# A minibinder for phosphoribosylglycinamide formyltransferase

Our target was phosphoribosylglycinamide formyltransferase from Candidatus Pelagibacterales: MVKKNTCVFISGQGSNLRNLIFHSRDDKFPIKISLVISNNKKAFGISYAKKYKIPFILINTGNQDYENKILLNLKKYKIEFICLAGYMKIISSNLIKNFNNRIINIHPSLLPKFKGLNTFSRMLKKKEVKAGCTVHYVNEKLDGGSAIIQKAFFIDVNDDEQILKKKTQKLEYRALPEAIIKIFRNF

We began with this 64-residue minibinder: MKKAMTDKQMIEELEEFIELLSLAKEDIEGFDEPVKYTEEDIASNLKNYMDDRQAEYEFLAEQQ

Co-folded model of the target and the binder:
């Protein structure tokens, strides 16, 4: 099977990047991680790209040329698929159009609930009873594309923000690779 | 009952974290200076790394 050249965008810890790198070792997994892009030079997840010898690019979204740097490198590495995994910036409409239905994101809520940032604190303030994650296609609206996979759990009365983050991360370790398999199984 | 990491697993993960931290601090092509991490950055990265590892160990234990 010819694996799809995939770029993973990160801003932080890179937990889902690490998970995808290990899944990509399976010959049956439909993608390989060919490029990592970070908007944050302090992102710990860059260490995984370095350790596993995956090319990575640092961008500065405050620089007007940053999108050209992205597009040039996506072409250089023949990227066919984009996974946003802990990326904290909005993707430009131009990038979305160039990659029509080939950009996914993982979000730590049961979309359409709790779009945007600070999901766990907002869930606790609203006394939500369910939490989870969503893997979805990216369109021009914040967290607005079609859902591919959702996974849920019930919030315990004593759960705090850190516990919600941990429980959600456990589901993300299943959700993201399952979504990728689902996307490419039909081809 | 879900298990915490064993002492051996914890030591192995701490050794791995030290290697990853060293790699994260290496020069990035096109930058003039190394990435500087404060003590607070290092403590935060360590905590998040170990929390992620604990979550994964728990997840894998649940697969059996």
């Amino acid at each position: 099977m010819v694996k799809k050249n995939t770029c993973v965008f990160i801003s932080g810890q890179g937990s889902n990047l690490r998970n995808l790198i290990f899944h990509s070792r399976d010959d049956k997994f439909p993608i390989k991680i060919s490029l990592v892009i970070s908007n944050n030079k302090k992102a710990f997840g860059i260490s995984y790209a370095k350790k596993y010898k995956i090319p990575f690019i640092l961008i500065n979204t405050g620089n007007q040329d940053y999108e050209n740097k992205i597009l040039l490198n996506l072409k250089k590495y023949k990227i066919e698929f984009i996974c946003l995994a802990g990326y904290m910036k909005i993707i430009s409409s131009n990038l979305i159009k160039n990659f029509n239905n080939r950009i996914i994101n993982i979000h730590p809520s049961l979309l359409p609930k709790f779009k945007g940032l600070n999901t766990f604190s907002r869930m606790l303030k609203k006394k939500e009873v369910k939490a989870g994650c969503t893997v979805h296609y990216v369109n021009e609206k914040l967290d607005g594309g079609s859902a591919i996979i959702q996974k849920a759990f019930f919030i315990d009365v004593n759960d705090d923000e850190q516990i919600l983050k941990k429980k959600t991360q456990k589901l993300e370790y299943r959700a993201l690779p399952e979504a990728i398999i689902k996307i490419f199984r039909n081809f | 009952m879900k298990k915490a990491m064993t002492d051996k697993q914890m030591i192995e993960e701490l050794e791995e974290f030290i290697e990853l931290l060293s790699l994260a601090k290496e020069d990035i092509e096109g930058f003039d200076e190394p990435v500087k991490y404060t003590e607070e950055d290092i403590a935060s990265n360590l905590k998040n790394y170990m929390d992620d590892r604990q979550a994964e160990y728990e997840f894998l234990a649940e697969q059996q």

The binder met the target with two helices and the loop between them. Its first helix lay against target Phe44, Ser47, Tyr48, Lys50 and Lys51. The loop passed target Phe56, Leu58, Lys41 and Lys42, and the second helix ran past target Gln13, Ser15 and Arg18 to a basic helix bearing Lys166, Lys170 and Arg174.

Every structure and binding change here is a computer's prediction, with nothing observed in a laboratory. Each mutant was made from the running best and compared with it.

## The loop and the surface around target Phe44

At a quick pass, K36A with Y37W seemed neutral for predicted binding. Binder Tyr37 had rested on target Lys42 and hydrogen-bonded to its backbone. Tryptophan gave up that bond but reached target Phe44, while binder Ala36 made a backbone hydrogen bond to Lys42. The gains and the loss may have cancelled, and we kept the starting design.

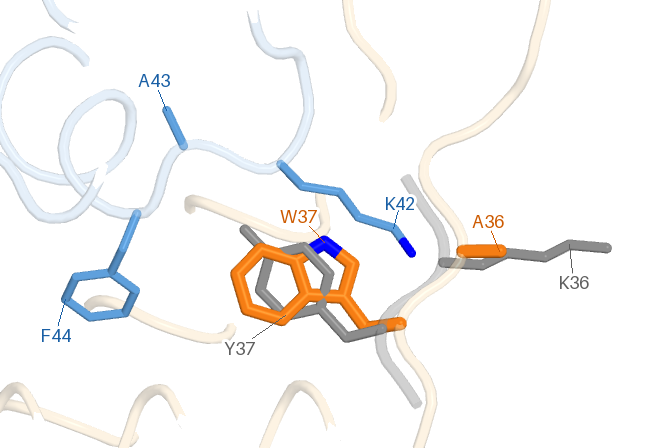
Y37W and K36A beside target Lys42, Ala43 and Phe44, with old side chains gray, new ones orange and target residues blue. These views use one predicted model apiece and draw its polar contacts as dashes; a bond that most other predictions lack is treated as absent in the text.

When we introduced L20F and A55L, what we saw was looser predicted binding. Binder Leu20 had nestled among target Phe44, Ser47, Tyr48 and Lys51, and phenylalanine touched the same residues. Binder Leu55 reached target Gln169 in place of Lys170, and binder Glu58 lost its salt bridge to target Lys166. Either larger side chain might have disturbed the fit.

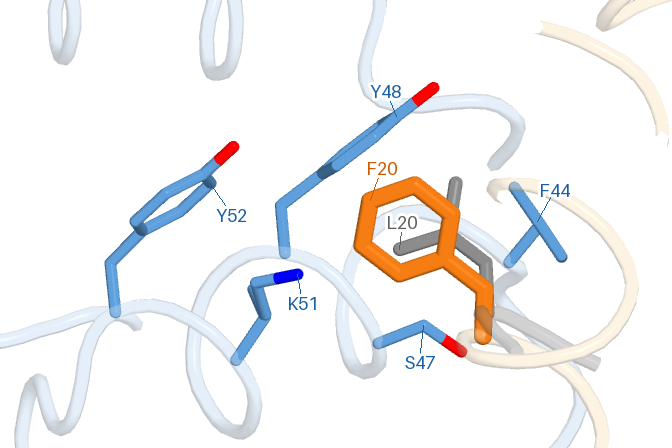
L20F among target Phe44, Ser47, Tyr48, Lys51 and Tyr52.

With Y49R, modelled binding came out far weaker than for the running best. Binder Tyr49 had only grazed target Gln13, Phe44 and Tyr48. Arginine found a hydrogen bond to that target tyrosine, but brought its positive charge close to target Arg18. Repulsion is a plausible explanation, and it reminds us that a residue with little contact can still be costly to change.

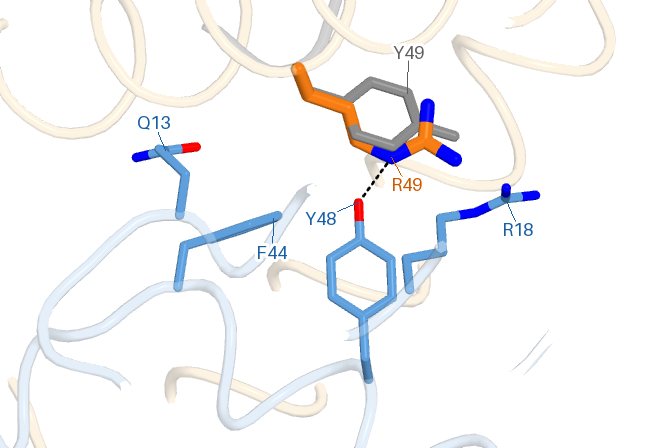
Y49R near target Gln13, Arg18, Phe44 and Tyr48.

With L20D and I28F, predicted binding weakened sharply. Binder Asp20 formed a salt bridge with target Lys51, but lost leucine's contacts with Ser47 and Tyr48, and binder Glu19 lost its own bridge to that lysine. In the loop, binder Phe28 added target Lys50 to isoleucine's contact with Phe56. I suspect the cost of stripping water from a charge in an aromatic patch, though the edits were not separated.

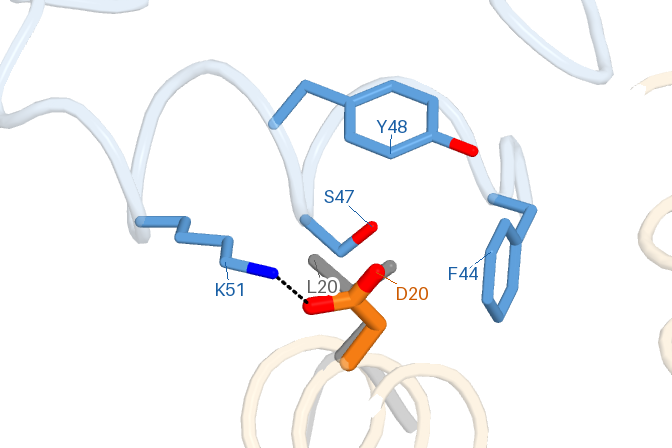
L20D against target Phe44, Ser47, Tyr48 and Lys51.

## The loop and the end of the first helix

A first look at F31Y with D41E suggested that the pair helped predicted binding. Binder residue 31 still lay against target Leu58, and binder residue 41 still formed a salt bridge with target Lys42. Nearby, binder Lys36 gained a backbone hydrogen bond to Lys42. The added hydroxyl or the longer acid may have settled the loop, but we could not say which. This mutant became the running best, carrying both edits forward.

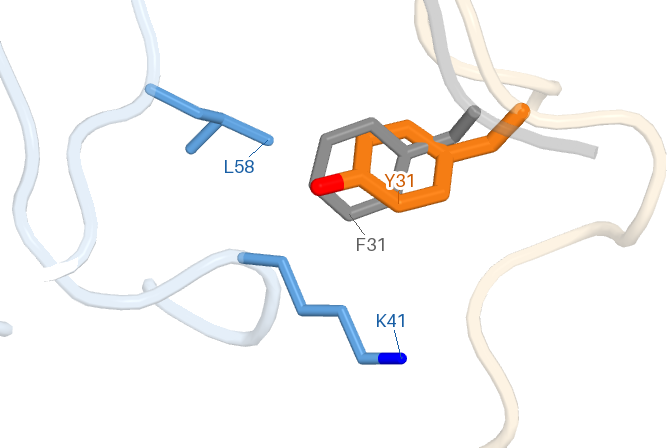
F31Y beside target Lys41 and Leu58.

When we put in L23Y and A55R, the model showed steady binding. Like leucine, binder Tyr23 leaned on target Ser47, Lys50 and Lys51 and kept a backbone hydrogen bond to Lys50, so there seemed to be room for a ring. Binder Arg55 added contact with target Gln169, while binder Glu62 lost its salt bridge to target Lys170. Neither edit was kept.

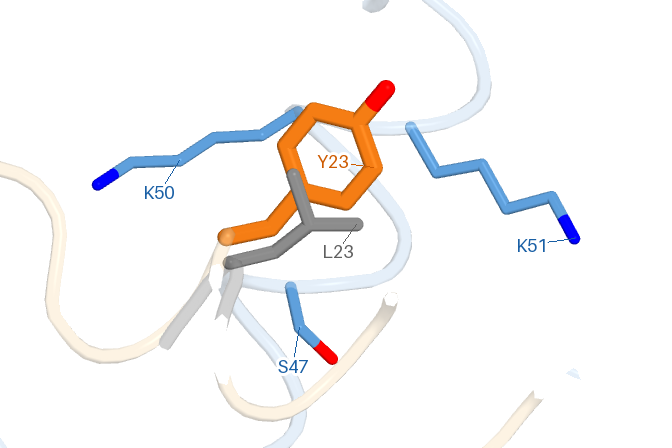
L23Y against target Ser47, Lys50 and Lys51.

With L20V and E62M, computed binding came out much weaker than for the running best. The shorter binder Val20 still touched target Phe44 and Tyr48, but no longer reached Ser47 or Lys51. Binder Met62 only brushed target Lys170, where glutamate had made a salt bridge. Either loss could have mattered, as could valine's poorer liking for helices.

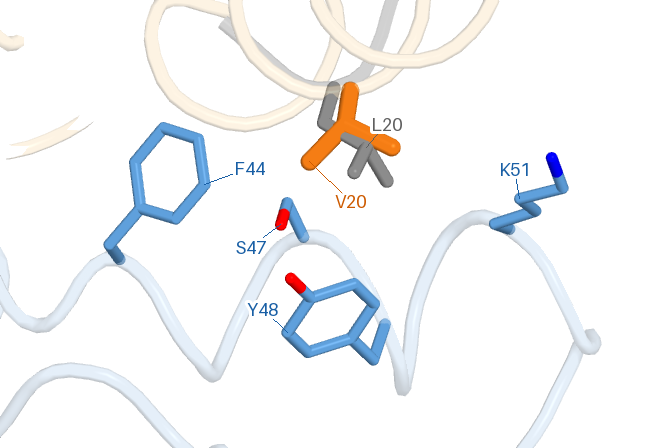
L20V among target Phe44, Ser47, Tyr48 and Lys51.

With S22N and I28E, predicted binding held steady. Binder residue 22 had no lasting hold on the target in either form. Binder Ile28 had touched target Lys41, Phe56 and Leu58; glutamate kept Phe56 and turned to a salt bridge with Lys50. This loop position apparently could trade nonpolar contact for charge pairing, but the running best stood.

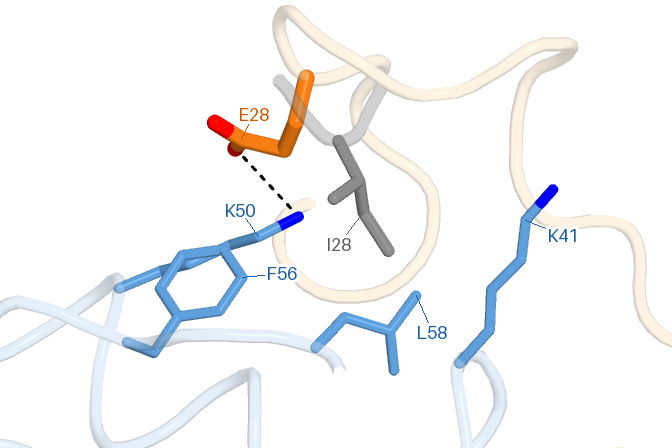
I28E near target Lys41, Lys50, Phe56 and Leu58.

A quick check of L23E suggested that it badly hurt predicted binding. An acid beside target Lys50 and Lys51 might sound attractive, yet binder Glu23 made no salt bridge. It lost leucine's close contacts with those lysines and Ser47, along with the backbone hydrogen bond to Lys50. Since tyrosine had been tolerated, this position probably needed a nonpolar surface to lay against the lysines' hydrocarbon stems.

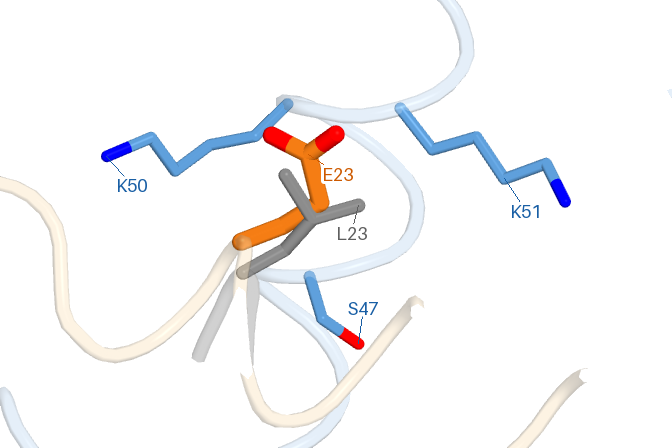
L23E beside target Ser47, Lys50 and Lys51.

## The second helix and its neighbours

When we introduced E19Q and N45H, we saw looser binding in the model. Binder Gln19 reduced a salt bridge with target Lys51 to a neutral hydrogen bond, while binder His45 rested on target Phe44 as asparagine had. Binder Lys36 also lost its backbone bond to target Lys42. The missing charge is a reasonable suspect, though histidine may have contributed.

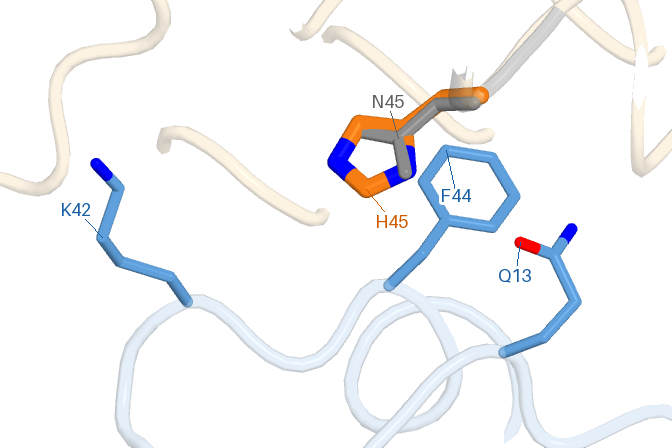
N45H near target Gln13, Lys42 and Phe44.

With F59I, predicted binding came out stronger than for the running best. Binder Phe59 had leaned only on target Arg174, whereas isoleucine touched Lys170 and Tyr173 as well. Binder Asp52 also gained a hydrogen bond to Tyr173. The smaller, branched side chain probably let the two helices sit together more snugly. This edit stood alone, so it earned the credit, and it joined F31Y and D41E in the running best.

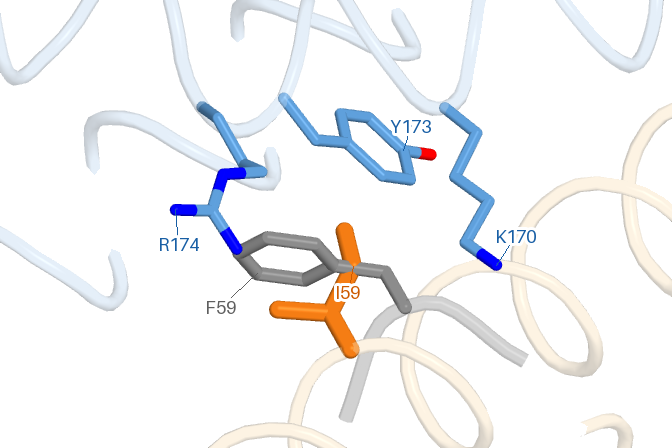
F59I against target Lys170, Tyr173 and Arg174.

With N48Y and E62M, modelled binding weakened. The new tyrosine at binder position 48 stayed against target Gln13, but its hydrogen bond went to Gln169 instead of Lys165, and binder Asp52 lost its bond to target Ser15. Binder Met62 again gave up the salt bridge to target Lys170. Both mutants containing E62M had now fallen behind, which hinted at that bridge's value without isolating it.

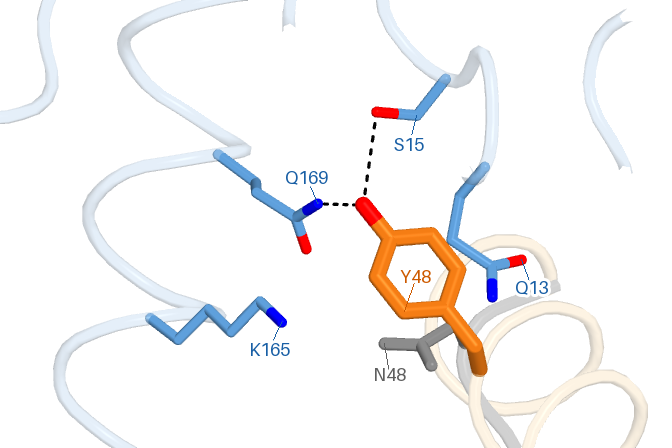
N48Y among target Gln13, Ser15, Lys165 and Gln169.

At a glance, D32Y seemed to leave predicted binding unchanged. Neither aspartate nor tyrosine at this binder loop position kept in touch with the target. Contacts shifted nearby, and binder Tyr31 lost a hydrogen bond that it had been making to the backbone of target Leu58, without evident cost. We kept aspartate.

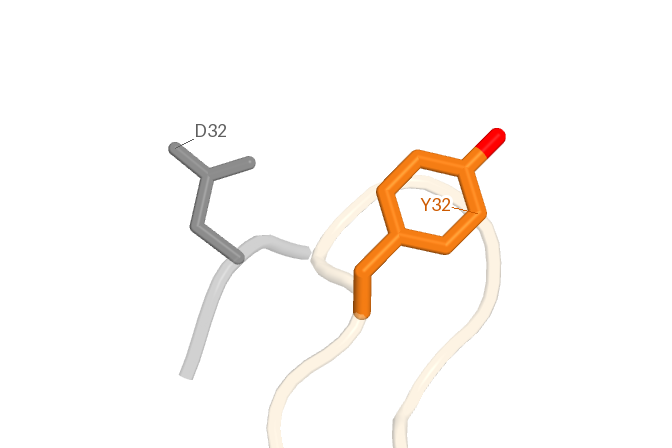
D32Y, with the old binder laid onto the new pose and no target residue close enough to draw.

When we put in V35L and I59F, what we saw was far looser predicted binding. Restoring phenylalanine at binder position 59 lost the contact with target Lys170. In the loop, binder Val35 had touched target Lys41 and Lys42, but leucine kept only Lys41. Undoing the earlier gain presumably explained part of the drop, and its size suggested that the loop edit hurt too.

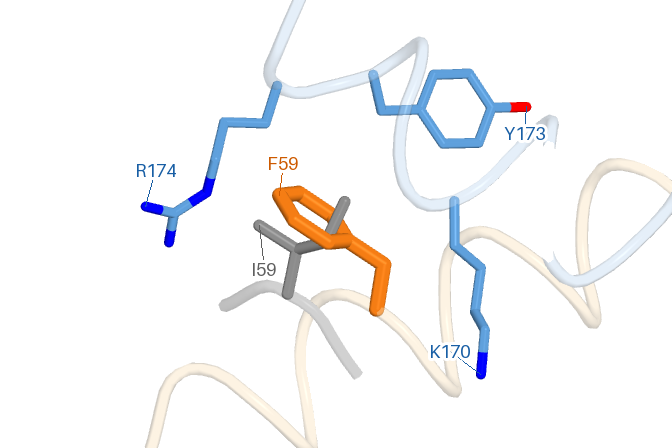
I59F beside target Lys170, Tyr173 and Arg174.

With N45L, computed binding came out about equal to the running best. Binder Asn45 had rested on target Phe44 and hydrogen-bonded to Gln13. Leucine kept the Phe44 contact and bonded to Gln13 through backbone instead. The side-chain amide therefore looked dispensable, but a greasier residue offered no advantage, and asparagine stayed.

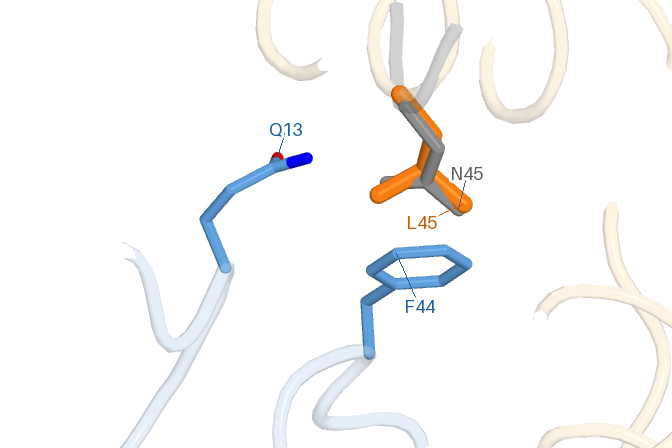
N45L between target Gln13 and Phe44.

## The aromatic patch and the charged contacts

With L20A and E58S, predicted binding weakened. Of leucine's partners, binder Ala20 retained only target Phe44, and binder Ser58 replaced a salt bridge to target Lys170 with a hydrogen bond. Both edits thinned the interface. The drop was milder than for the Val20 mutant, so size at position 20 could not be the whole story; the accompanying edits differed too.

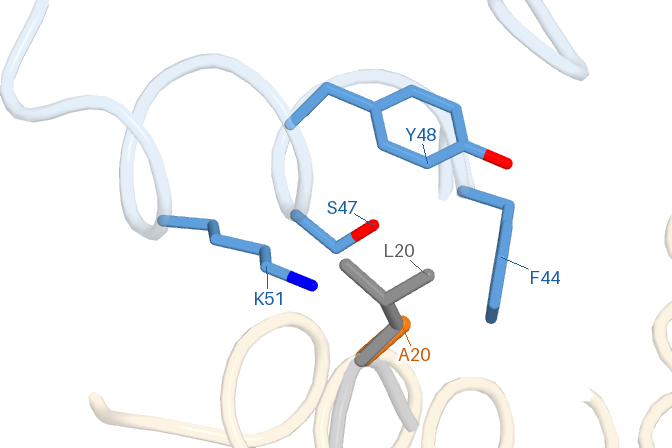
L20A near target Phe44, Ser47, Tyr48 and Lys51.

A quick pass on E41K with D51N suggested that the pair hurt predicted binding. Reversing the charge at binder position 41 broke the salt bridge to target Lys42, and the new lysine found no lasting partner. Binder Asn51 still touched target Lys166, but lacked aspartate's salt bridge to it. Removing acids that faced lysines was the likely cost, in unknown shares.

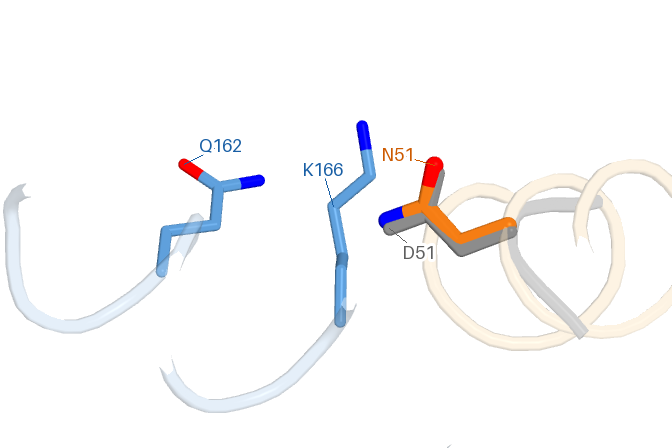
D51N beside target Gln162 and Lys166.

When we introduced D52E and E56K, the prediction was steady binding. Binder Glu52 touched target Ser15 and Tyr173 without aspartate's hydrogen bonds. Binder Lys56 abandoned glutamate's salt bridge to target Arg18 and lay against Phe22. That new contact may have compensated, but the contacts did not fully explain such tolerance. The running best stayed as it was.

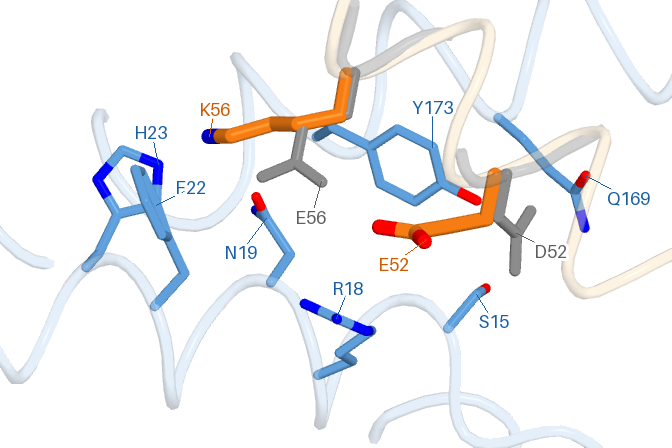
D52E and E56K near target Ser15, Arg18, Phe22 and Tyr173.

## The whole interface

The best design overall carried F31Y, D41E and F59I. It was predicted to bind far better than the starting design, with a confidently modelled interface.

Here is its sequence: MKKAMTDKQMIEELEEFIELLSLAKEDIEGYDEPVKYTEEEIASNLKNYMDDRQAEYEILAEQQ

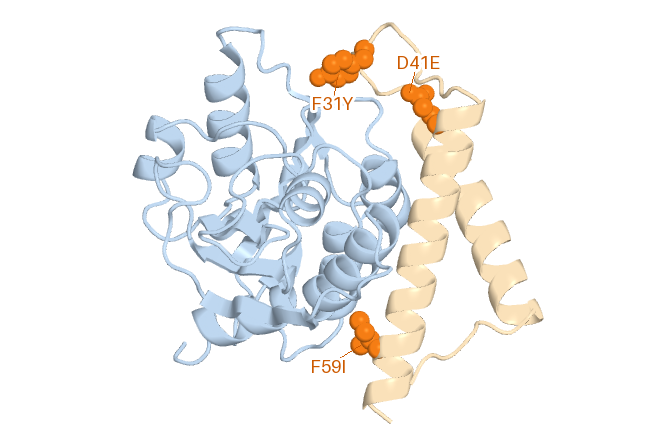
The final complex, with the target pale blue, the binder pale orange and the side chains that differ from the start as orange spheres.

So what does this target want? The predictions favor nonpolar anchors of the right shape. Binder position 20 did best as leucine, spanning target Phe44, Ser47, Tyr48 and Lys51; every replacement fell behind, although each came with another edit. Position 23 suited leucine or tyrosine against target Lys50 and Lys51. At position 59, isoleucine beat phenylalanine against target Lys170, Tyr173 and Arg174.

Around these anchors, the predictions favor acids facing lysines: binder Glu19 at target Lys51, Glu41 at Lys42, Asp51 at Lys166, and Glu58 and Glu62 at Lys170, though all that evidence came from paired edits. In the binder's loop they favor keeping Tyr31 against target Leu58 and Val35 against target Lys41 and Lys42, while binder positions 22, 28, 32 and 45 left some freedom.

They argue against arginine at binder position 49, near target Arg18, and against acids at binder positions 20 and 23. Even on this lysine-rich surface, the predictions favor placing negative charge beside the nonpolar anchors and leaving the anchors themselves uncharged.